Designing a minibinder against Neuromedin U

The binder covers a patch made mostly of target loops, edged by a few strands and a short helix. Charged and polar side chains dominate this surface, with nonpolar ones scattered among them. The target is a Flavobacteriaceae protein annotated as Neuromedin U, and the binder is a 78-residue chain with three helices. Every structure and binding outcome here comes from a model; none is a measurement.

Target sequence: MKKNSLLFLLLGLWCSTESFSQVKEEEKSSGAALATNPLAYVTKLQFQPNFTFLDNGGKQFAIFNRIIRPSKSLGLPFIKSKNPDKFYTIYRLEAPIISKTVTDQASNFNATGTDDFILLDAIALKRNWGIAGVGGGVLIPLGSPNTLSFGKWCAGPTGVVIYNKVPKLQLVMLVQQFFSFAGNSDRPDQNFMYFQPQVTKLFPNGYFIQTFPIMKFDWENDKFTIPVNLMFGKAFAKDRSMFLGPQYVVNGPAGIKDSWAIMFNINTMFQ

Starting binder: QEVKLDGVKDDPQLKALEKSYLKKNKDFKKSKDGYIYYKGKPILTDKQFKLFLELLFSGKMYSLEDFQKFLEKKRKKQ

Predicted starting complex, target first:
């Protein structure tokens, strides 16, 4: 083999191995970035068991099942976006299953079933710095037994802002206000807001660390619940990820304050 | 003047929860007149107190004061 021919062969092999390795690494990094972006244009199925230990000795096991679906529509599925590269819609359905117990020396409370469903519909606007989203949500009182439900239909505005211009860093702020407008008159009216700041740091090979405390501001009762959490995650491919981590409630109503949770998530994505 | 609670069911688990809560929390007492007393003052009917406990332990209510505000709003709508 001539020297020049061997050199080209070796350069070709070197370029091929680097390109192959870069594609694999890029797929894992893309998977982590998509999994942690609530407005990503990707279908997601999420399975999230949470184990909560309440300060009053109660325990809660919850499974949050989520379907997230993008669309080239503007809010309603039959209205097409004229510029779907910049304007699209994200639909999100959350269907929780809950088992809660409170047992002490002289009392016993047990409830197992579904929690209320939440449907979100947000129009996303892509920008050079990230994504902005505006829309609305409906809380559907499908919780059963009645002890697991607000017993109220609620609705309200949704806002989302995502900043991802800094490499390997994703910042999110999500706001969801709910007002009750129908339902069981024997149940309290609802007026509350979810506020979810999120920070995600991406690492090589699809690893990520994130925090996404979901704060609740109950305006009806002037009560605030403020957790802190830290999740350790990995994307295994462009379409699969998991995370695991603790949560602690640093401020909240009696019985909720100082509660602990362990949160686990399996996320599957379809493009 | 009494707030109607048509959706409150007679439930053995709620009866047991109420009994155990009253035993543990001596500031609350159930009277023959059908009221629950807190530090000697009548605060709720038996049905209202059972609903309060159900909401409290399910995490849908935070305090007695918040529940009483809810009942006052409901009374005004009736």
């Amino acid at each position: 083999m001539k020297k020049n021919s061997l050199l080209f062969l070796l350069l070709g092999l070197w370029c091929s191995t680097e390109s192959f390795s870069q594609v694999k690494e890029e797929e894992k990094s893309s998977g982590a970035a998509l999994a942690t972006n609530p407005l990503a244009y990707v279908t997601k199925l999420q399975f999230q068991p949470n184990f909560t230990f309440l300060d009053n000795g109660g325990k809660q096991f919850a499974i949050f099942n989520r379907i997230i679906r993008p669309s080239k529509s503007l809010g309603l599925p039959f209205i097409k976006s004229k510029n779907p590269d910049k304007f699209y819609t994200i639909y999100r359905l959350e269907a929780p299953i809950i088992s809660k117990t409170v047992t002490d020396q002289a009392s016993n409370f047990n409830a197992t079933g579904t929690d209320d469903f939440i449907l979100l519909d947000a129009i996303a606007l892509k920008r050079n710095w990230g994504i902005a989203g505006v829309g609305g949500g409906v809380l559907i009182p499908l919780g059963s037994p009645n002890t697991l439900s607000f017993g109220k239909w609620c609705a309200g505005p949704t806002g989302v802002v995502i900043y991802n211009k800094v490499p390997k860093l994703q910042l999110v702020m999500l706001v969801q206000q709910f007002f009750s407008f129908a339902g069981n008159s024997d149940r309290p009216d609802q007026n509350f807001m979810y506020f979810q700041p999120q920070v995600t740091k991406l690492f090589p090979n699809g690893y990520f660390i994130q925090t996404f405390p979901i704060m609740k501001f109950d305006w009806e009762n002037d009560k605030f619940t403020i957790p802190v959490n830290l999740m350790f995650g990995k994307a295994f491919a462009k379409d699969r990820s998991m995370f695991l981590g603790p949560q602690y409630v640093v401020n909240g109503p009696a019985g909720i304050k100082d509660s602990w949770a362990i949160m686990f998530n399996i996320n599957t994505m379809f493009q | 003047q009494e707030v109607k609670l048509d959706g409150v069911k007679d439930d053995p688990q709620l009866k047991a929860l109420e009994k155990s809560y009253l035993k543990k929390n001596k500031d609350f007492k159930k009277s023959k007149d059908g009221y629950i007393y807190y530090k000697g003052k009548p605060i709720l009917t038996d049905k209202q107190f059972k609903l309060f406990l159900e909401l409290l332990f399910s995490g849908k209510m935070y305090s007695l004061e918040d529940f009483q505000k809810f009942l006052e709003k409901k009374r005004k709508k009736q």

Residues named with numbers of 100 or above belong to the target, and lower ones to the binder. Each design is compared with the parent, the best design so far.

1. Would ordering leucine 17 to isoleucine with aspartate 66 to serine give a better binder? Leu17, in helix 1, rests against target Phe109; Asp66, in helix 3, touches Asn221 and forms a salt bridge with Lys223. No, a worse binder is predicted. Ile17 still meets Phe109, but Ser66 only grazes Asn221. The lost charge pair is a plausible cause, though the edits are not separated.

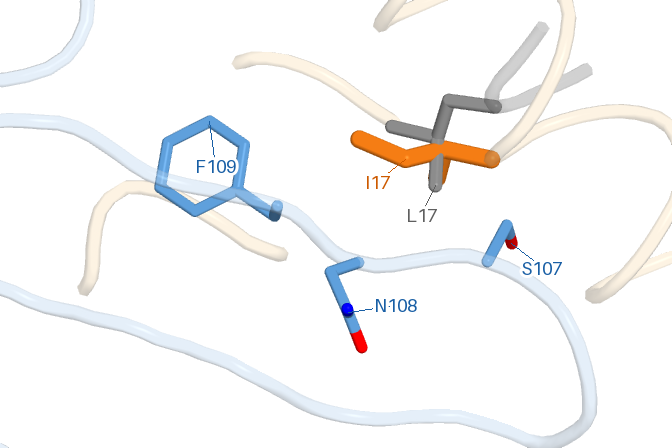
Leucine 17 to isoleucine near Ser107, Asn108 and Phe109, with the old side chain gray, the new one orange and target residues blue. Throughout, dashed lines are the polar contacts of just the one model drawn; the discussion ignores those that don't recur across predictions.

2. What happens to affinity with phenylalanine 57 to valine? Phe57, in helix 2, lies against target Val102 and Phe109, and its backbone hydrogen-bonds to Lys100. Predicted affinity holds steady. Valine keeps all these contacts, so a smaller nonpolar group seems sufficient.

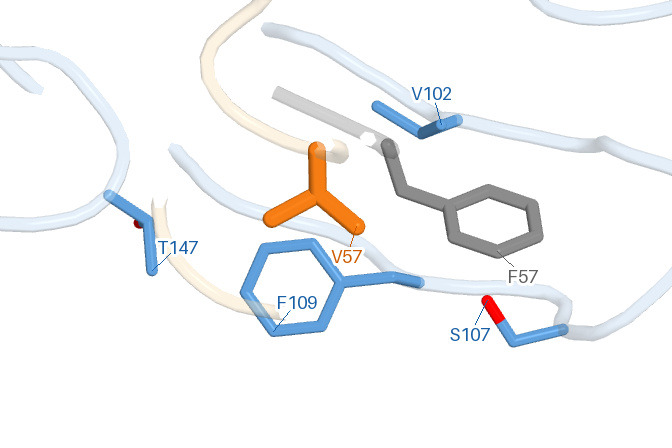
Phenylalanine 57 to valine, beside target Val102 and Phe109.

3. Up, down or flat: binding after lysine 24 to leucine, glutamate 54 to aspartate, phenylalanine 70 to alanine and lysine 74 to phenylalanine? Lys24, Glu54 and Lys74 pair with target Asp104, Arg187 and Asp186 respectively, while Phe70, in helix 3, covers Asp186, Arg187 and Pro188. Far down, the model says, with no reliable placement of the binder. Removing two positive charges and a ring together probably costs too much.

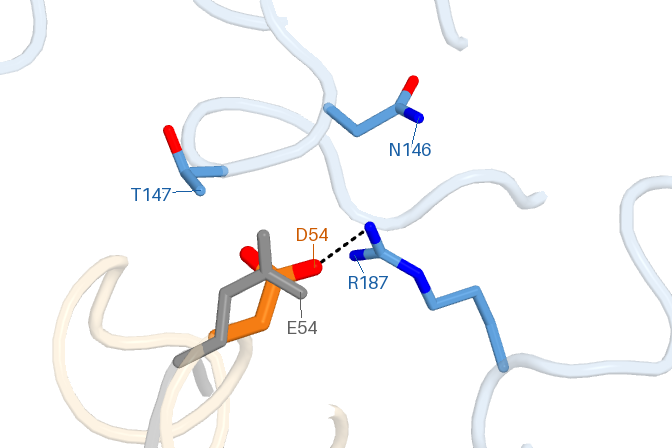
Glutamate 54 to aspartate, near target Thr147 and Arg187.

4. Would leucine 17 to phenylalanine, tyrosine 21 to tryptophan, glycine 59 to phenylalanine and aspartate 66 to glutamate make a better binder? Leu17 meets target Phe109, Tyr21 has no lasting contact, loop residue Gly59 brushes Lys100, and Asp66 pairs with Lys223. No, a far worse one is predicted, and its position is uncertain. Every edit adds bulk, so crowding is possible.

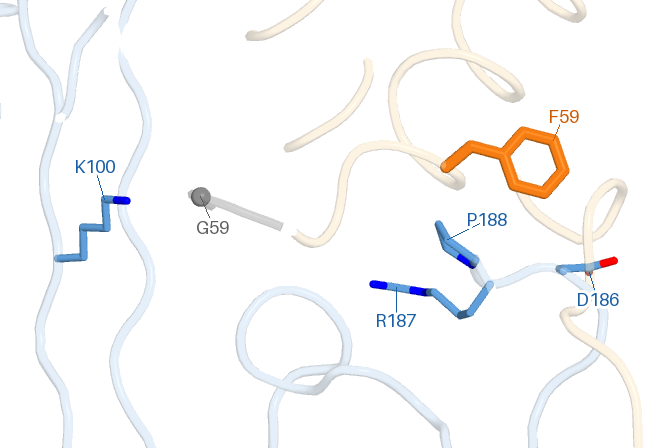
Glycine 59 to phenylalanine, laid onto the parent's pose, near target Lys100, Arg187 and Pro188.

5. How does affinity respond to phenylalanine 70 to arginine with lysine 77 to arginine? Phe70 covers the target's Asp186 to Pro188 loop, and Lys77, further along helix 3, pairs with Asp189. Predicted affinity falls sharply, and no trustworthy complex emerges. A flexible positive side chain may be a poor substitute for a ring beside Arg187.

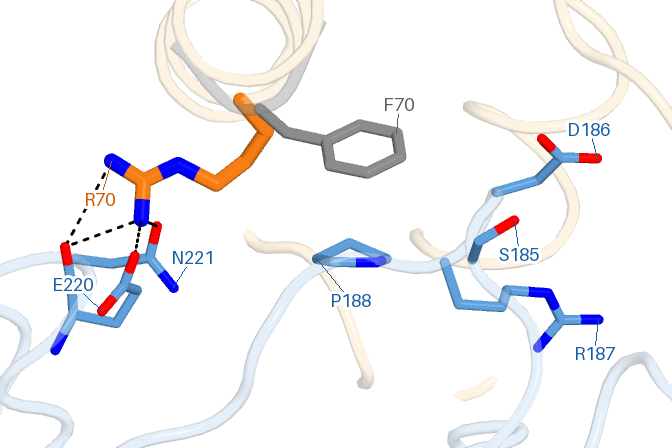
Phenylalanine 70 to arginine, by target Asp186, Arg187 and Pro188.

6. Up, down or flat: binding after lysine 77 to arginine alone? Lys77 forms a salt bridge with target Asp189. Flat, in the prediction. Arginine keeps the bridge, which points to Arg70 as the trouble in design 5.

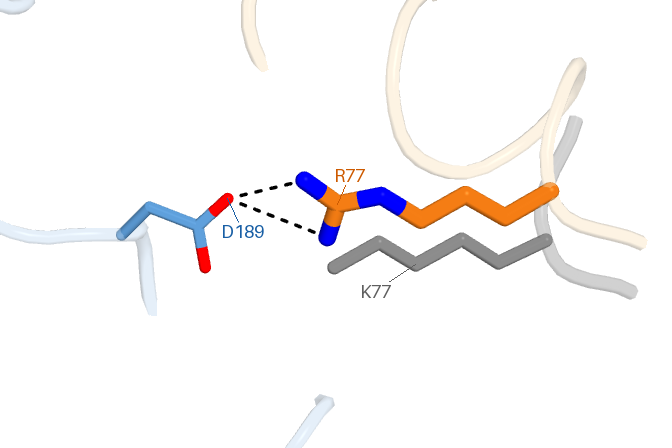
Lysine 77 to arginine, with target Asp189.

7. Would glutamate 54 to glutamine with phenylalanine 70 to tyrosine give a better binder? Glu54, in helix 2, touches target Thr147 and pairs with Arg187; Phe70 lies over Asp186 to Pro188. No, an equivalent binder is expected. Gln54 hydrogen-bonds to Arg187, while Tyr70 stays against Arg187 and Pro188 and hydrogen-bonds to the Asp186 backbone. Keeping a ring probably preserves the fit.

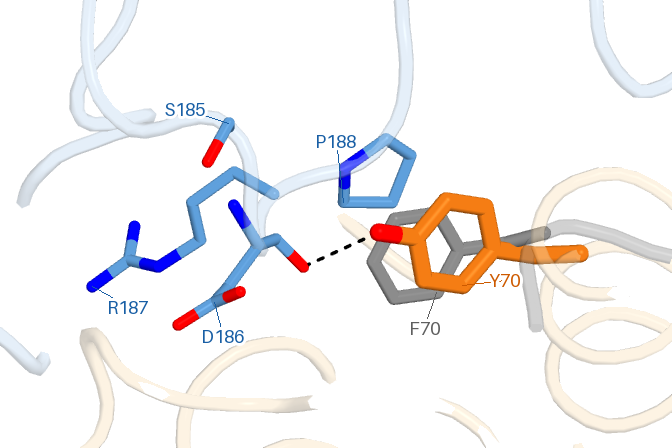
Phenylalanine 70 to tyrosine, with target residues Ser185 to Pro188.

8. What happens to affinity with phenylalanine 57 to serine and aspartate 66 to glutamine? Phe57 meets target Val102 and Phe109, and Asp66 pairs with Lys223. Modelled affinity falls. Ser57 no longer reaches Val102, and neutral Gln66 touches Asn221 without the salt bridge. Either loss could matter, though the second echoes design 1.

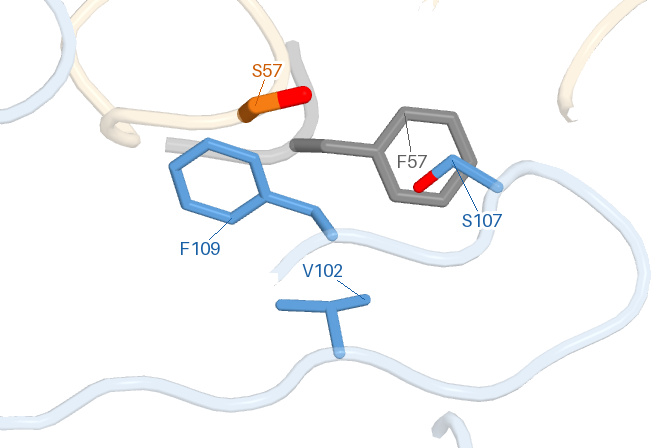
Phenylalanine 57 to serine, near target Val102 and Phe109.

9. Up, down or flat: binding after serine 63 to aspartate and lysine 69 to arginine? Neither Ser63, in the loop before helix 3, nor Lys69, within that helix, holds a steady target contact. Predicted binding goes up, and this becomes the parent. Asp63 joins Asp66 in pairing with target Lys223, and Arg69 hydrogen-bonds to Asn221. Either new polar link may help.

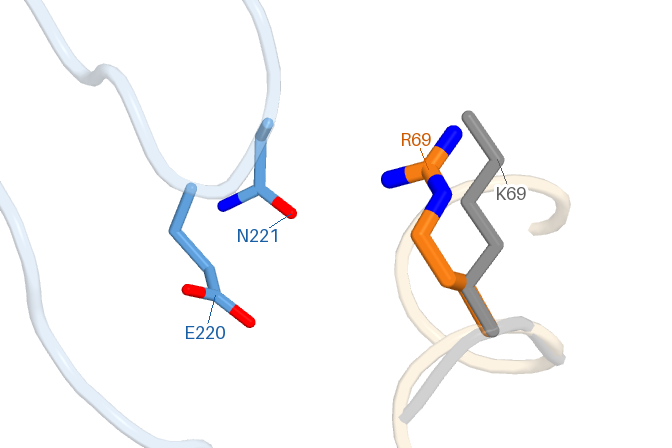
Lysine 69 to arginine, near target Glu220 and Asn221.

10. Would ordering leucine 17 to phenylalanine, glutamate 54 to methionine, phenylalanine 57 to glutamine and phenylalanine 70 to leucine improve the binder? Leu17 and Phe57 share target Phe109, Glu54 touches Thr147, and Phe70 covers Asp186 to Pro188. No, the prediction is far worse, with no dependable binding arrangement. Disturbing both nonpolar contact areas at once may be responsible.

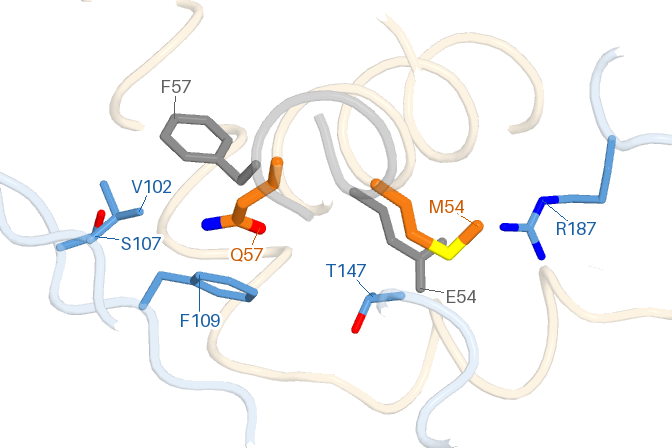
Phenylalanine 57 to glutamine and glutamate 54 to methionine, near target Val102, Phe109, Thr147 and Arg187.

11. What does leucine 14 to alanine do to affinity? Leu14, in helix 1, makes no sustained target contact. Predicted affinity rises, and the edit is carried forward. Ala14 makes none either, and some contacts elsewhere disappear, including Lys24's salt bridge with target Asp104. The contacts do not explain this gain.

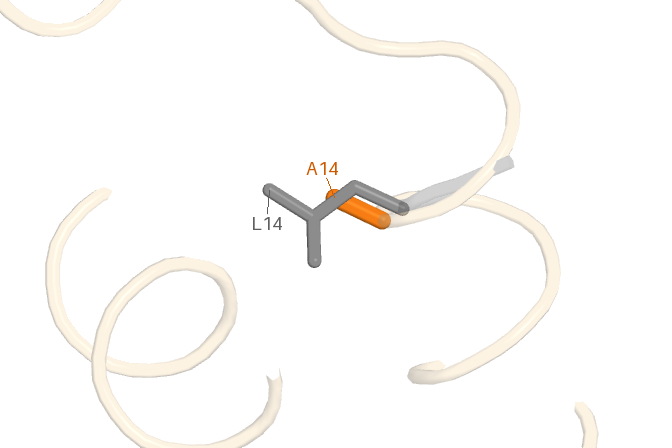
Leucine 14 to alanine, with no target residue near enough to draw.

12. Up, down or flat: binding after glycine 7 to asparagine, glutamate 54 to glutamine, serine 58 to threonine and glutamine 68 to leucine? Gly7, in the first loop, makes a backbone hydrogen bond to target Asp186. Glu54 touches Thr147; Ser58, in helix 2, contacts Lys100, Phe109 and Thr147; Gln68 has no regular partner. Up, by prediction, and all four edits enter the parent. Asn7 adds a backbone bond to Asn184, and Thr58 loses the Lys100 bond but reaches Leu148. Gln54 stays on Thr147, and Leu68 gains no contact. A snugger fit at 7 or 58 is plausible, but neither is isolated.

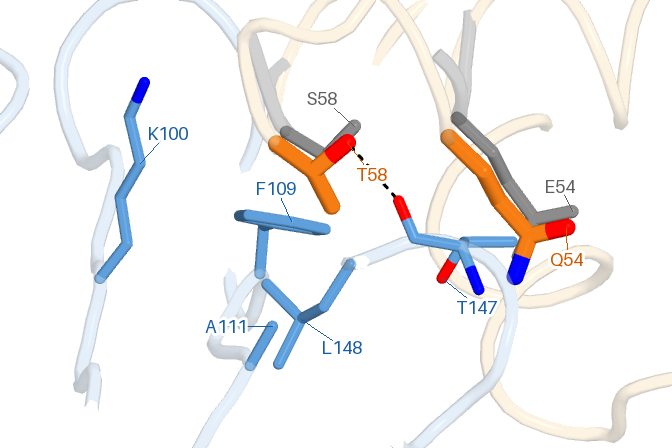
Serine 58 to threonine and glutamate 54 to glutamine, near target Phe109, Thr147 and Leu148.

13. Would arginine 69 to leucine give a better binder? In this parent, Arg69 only skims target Glu220 and Asn221. No, the model expects an equivalent one. Leu69 just brushes Glu220. The position seems peripheral now, hinting that Asp63 mattered more in design 9.

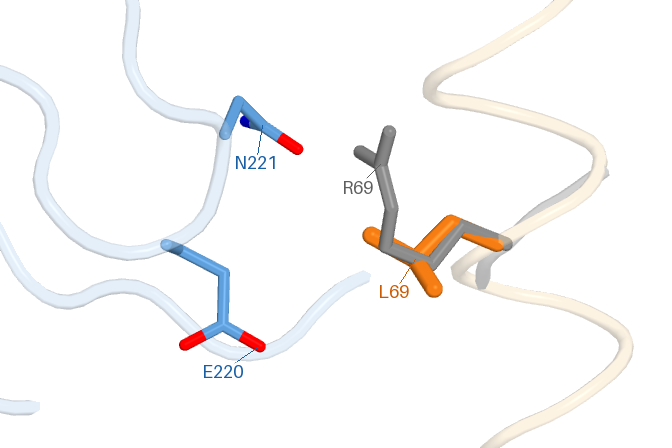
Arginine 69 to leucine, near target Glu220 and Asn221.

14. What happens to affinity with leucine 5 to asparagine, valine 8 to arginine, lysine 60 to valine and lysine 74 to serine? Leu5 and Val8 touch target Asp186, and Lys74 pairs with it. Loop residue Lys60 pairs with Asp115 and runs along Leu148 to Phe150. Computed affinity falls steeply. Positions 5, 8 and 74 lose their hold, as do the backbone bonds from Asp6 and Asn7. Val60 keeps Phe150 and shifts toward Pro188 and Asn221. Losing two salt bridges and the first loop's grip likely explains the drop.

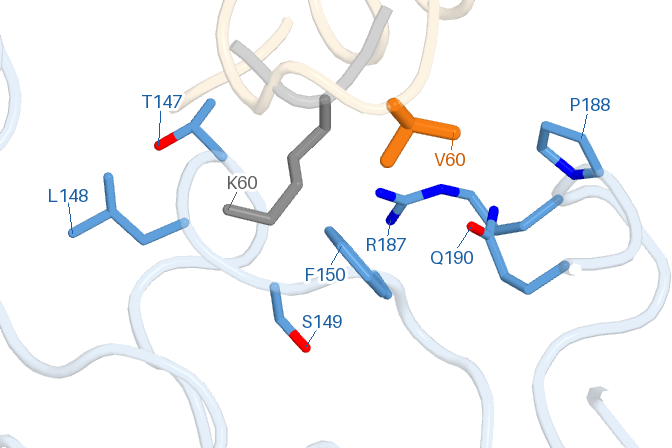
Lysine 60 to valine, near target Leu148, Ser149, Phe150 and Pro188.

15. Up, down or flat: binding after phenylalanine 70 to glutamine? The ring covers target Asp186, Arg187 and Pro188. Far down, according to the model. Gln70 keeps only Pro188 of these, and hydrogen-bonds to Glu220 and the Asp189 backbone; the binder's first loop also loses contacts. New hydrogen bonds apparently cannot replace a broad, flat ring.

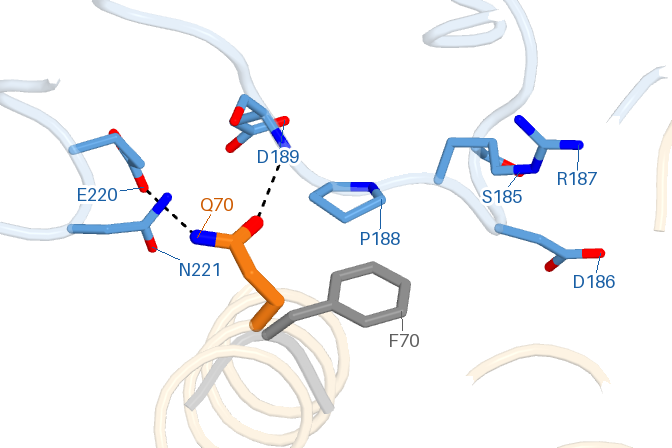
Phenylalanine 70 to glutamine, by target residues Asp186 to Asp189 and Glu220.

16. Would leucine 17 to valine make a better binder? Leu17 leans on target Phe109. No, an equivalent one is predicted. Val17 keeps Phe109 and also touches Asn108. A branched nonpolar group seems enough, which casts further suspicion on Ser66 in design 1.

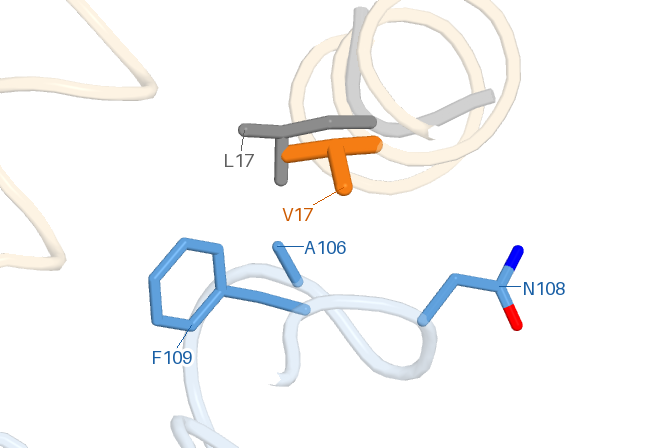
Leucine 17 to valine, near target Asn108 and Phe109.

17. How does affinity respond to leucine 51 to phenylalanine with lysine 73 to arginine? Leu51, in helix 2, lightly touches target Asp186 and Arg187; Lys73, in helix 3, pairs with Glu220. Predicted affinity falls. Phe51 settles against Arg187 and Arg73 keeps the bridge, while hydrogen bonds rearrange around Ser20, Phe57 and Thr58. These contacts offer no clear explanation.

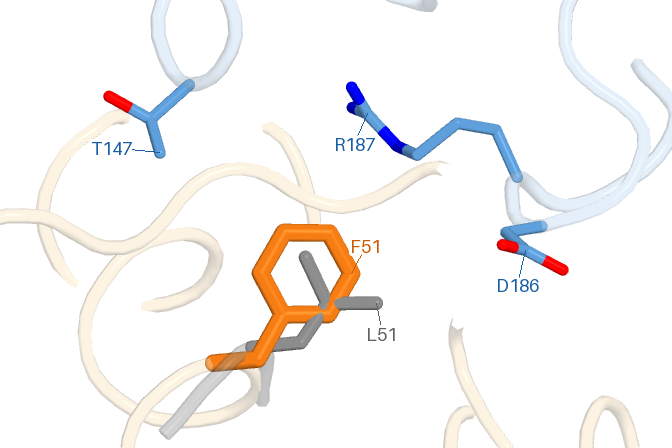
Leucine 51 to phenylalanine, near target Asp186 and Arg187.

Design 12 is the best overall, with a confidently modelled interface and far better predicted binding than the start. It carries Asn7, Ala14, Gln54, Thr58, Asp63, Leu68 and Arg69.

Final binder: QEVKLDNVKDDPQAKALEKSYLKKNKDFKKSKDGYIYYKGKPILTDKQFKLFLQLLFTGKMYDLEDFLRFLEKKRKKQ

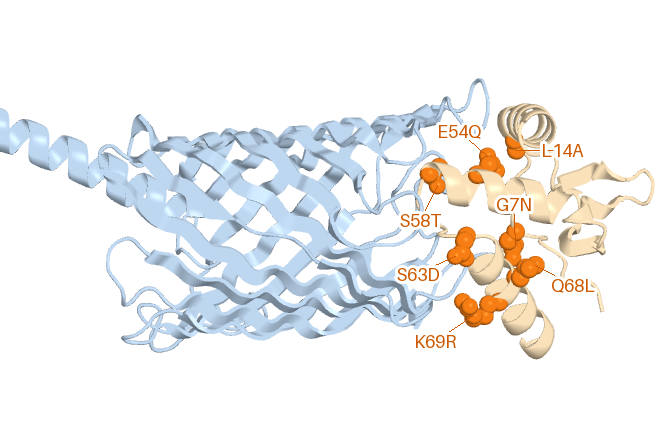
The whole final complex, target pale blue and binder pale orange, with side chains that differ from the start as orange spheres.

Against this target, the predictions most clearly favor an aromatic ring at binder position 70, over target Asp186 to Pro188. Phenylalanine suits it and tyrosine appears tolerated; every design without a ring there is predicted to be far worse. The binder's first loop, with Leu5, Asn7 and Val8, holds the same target loop.

They also favor matched charges: aspartates at 63 and 66 for target Lys223, and positive side chains at 60, 73, 74 and 77 for Asp115, Glu220, Asp186 and Asp189. Most of this evidence comes from combined edits. Around target Phe109, they favor nonpolar groups at 17 and 57, where valine suffices at either, with Thr58 alongside. Tyr62 contacts target Asp218, Pro253 and Ile256 but is untested, and the preference for alanine at 14 is unexplained.

By these predictions, the things to avoid are removing the ring at 70, neutralizing 66, stripping several charge pairs together, and adding bulk at several positions at once.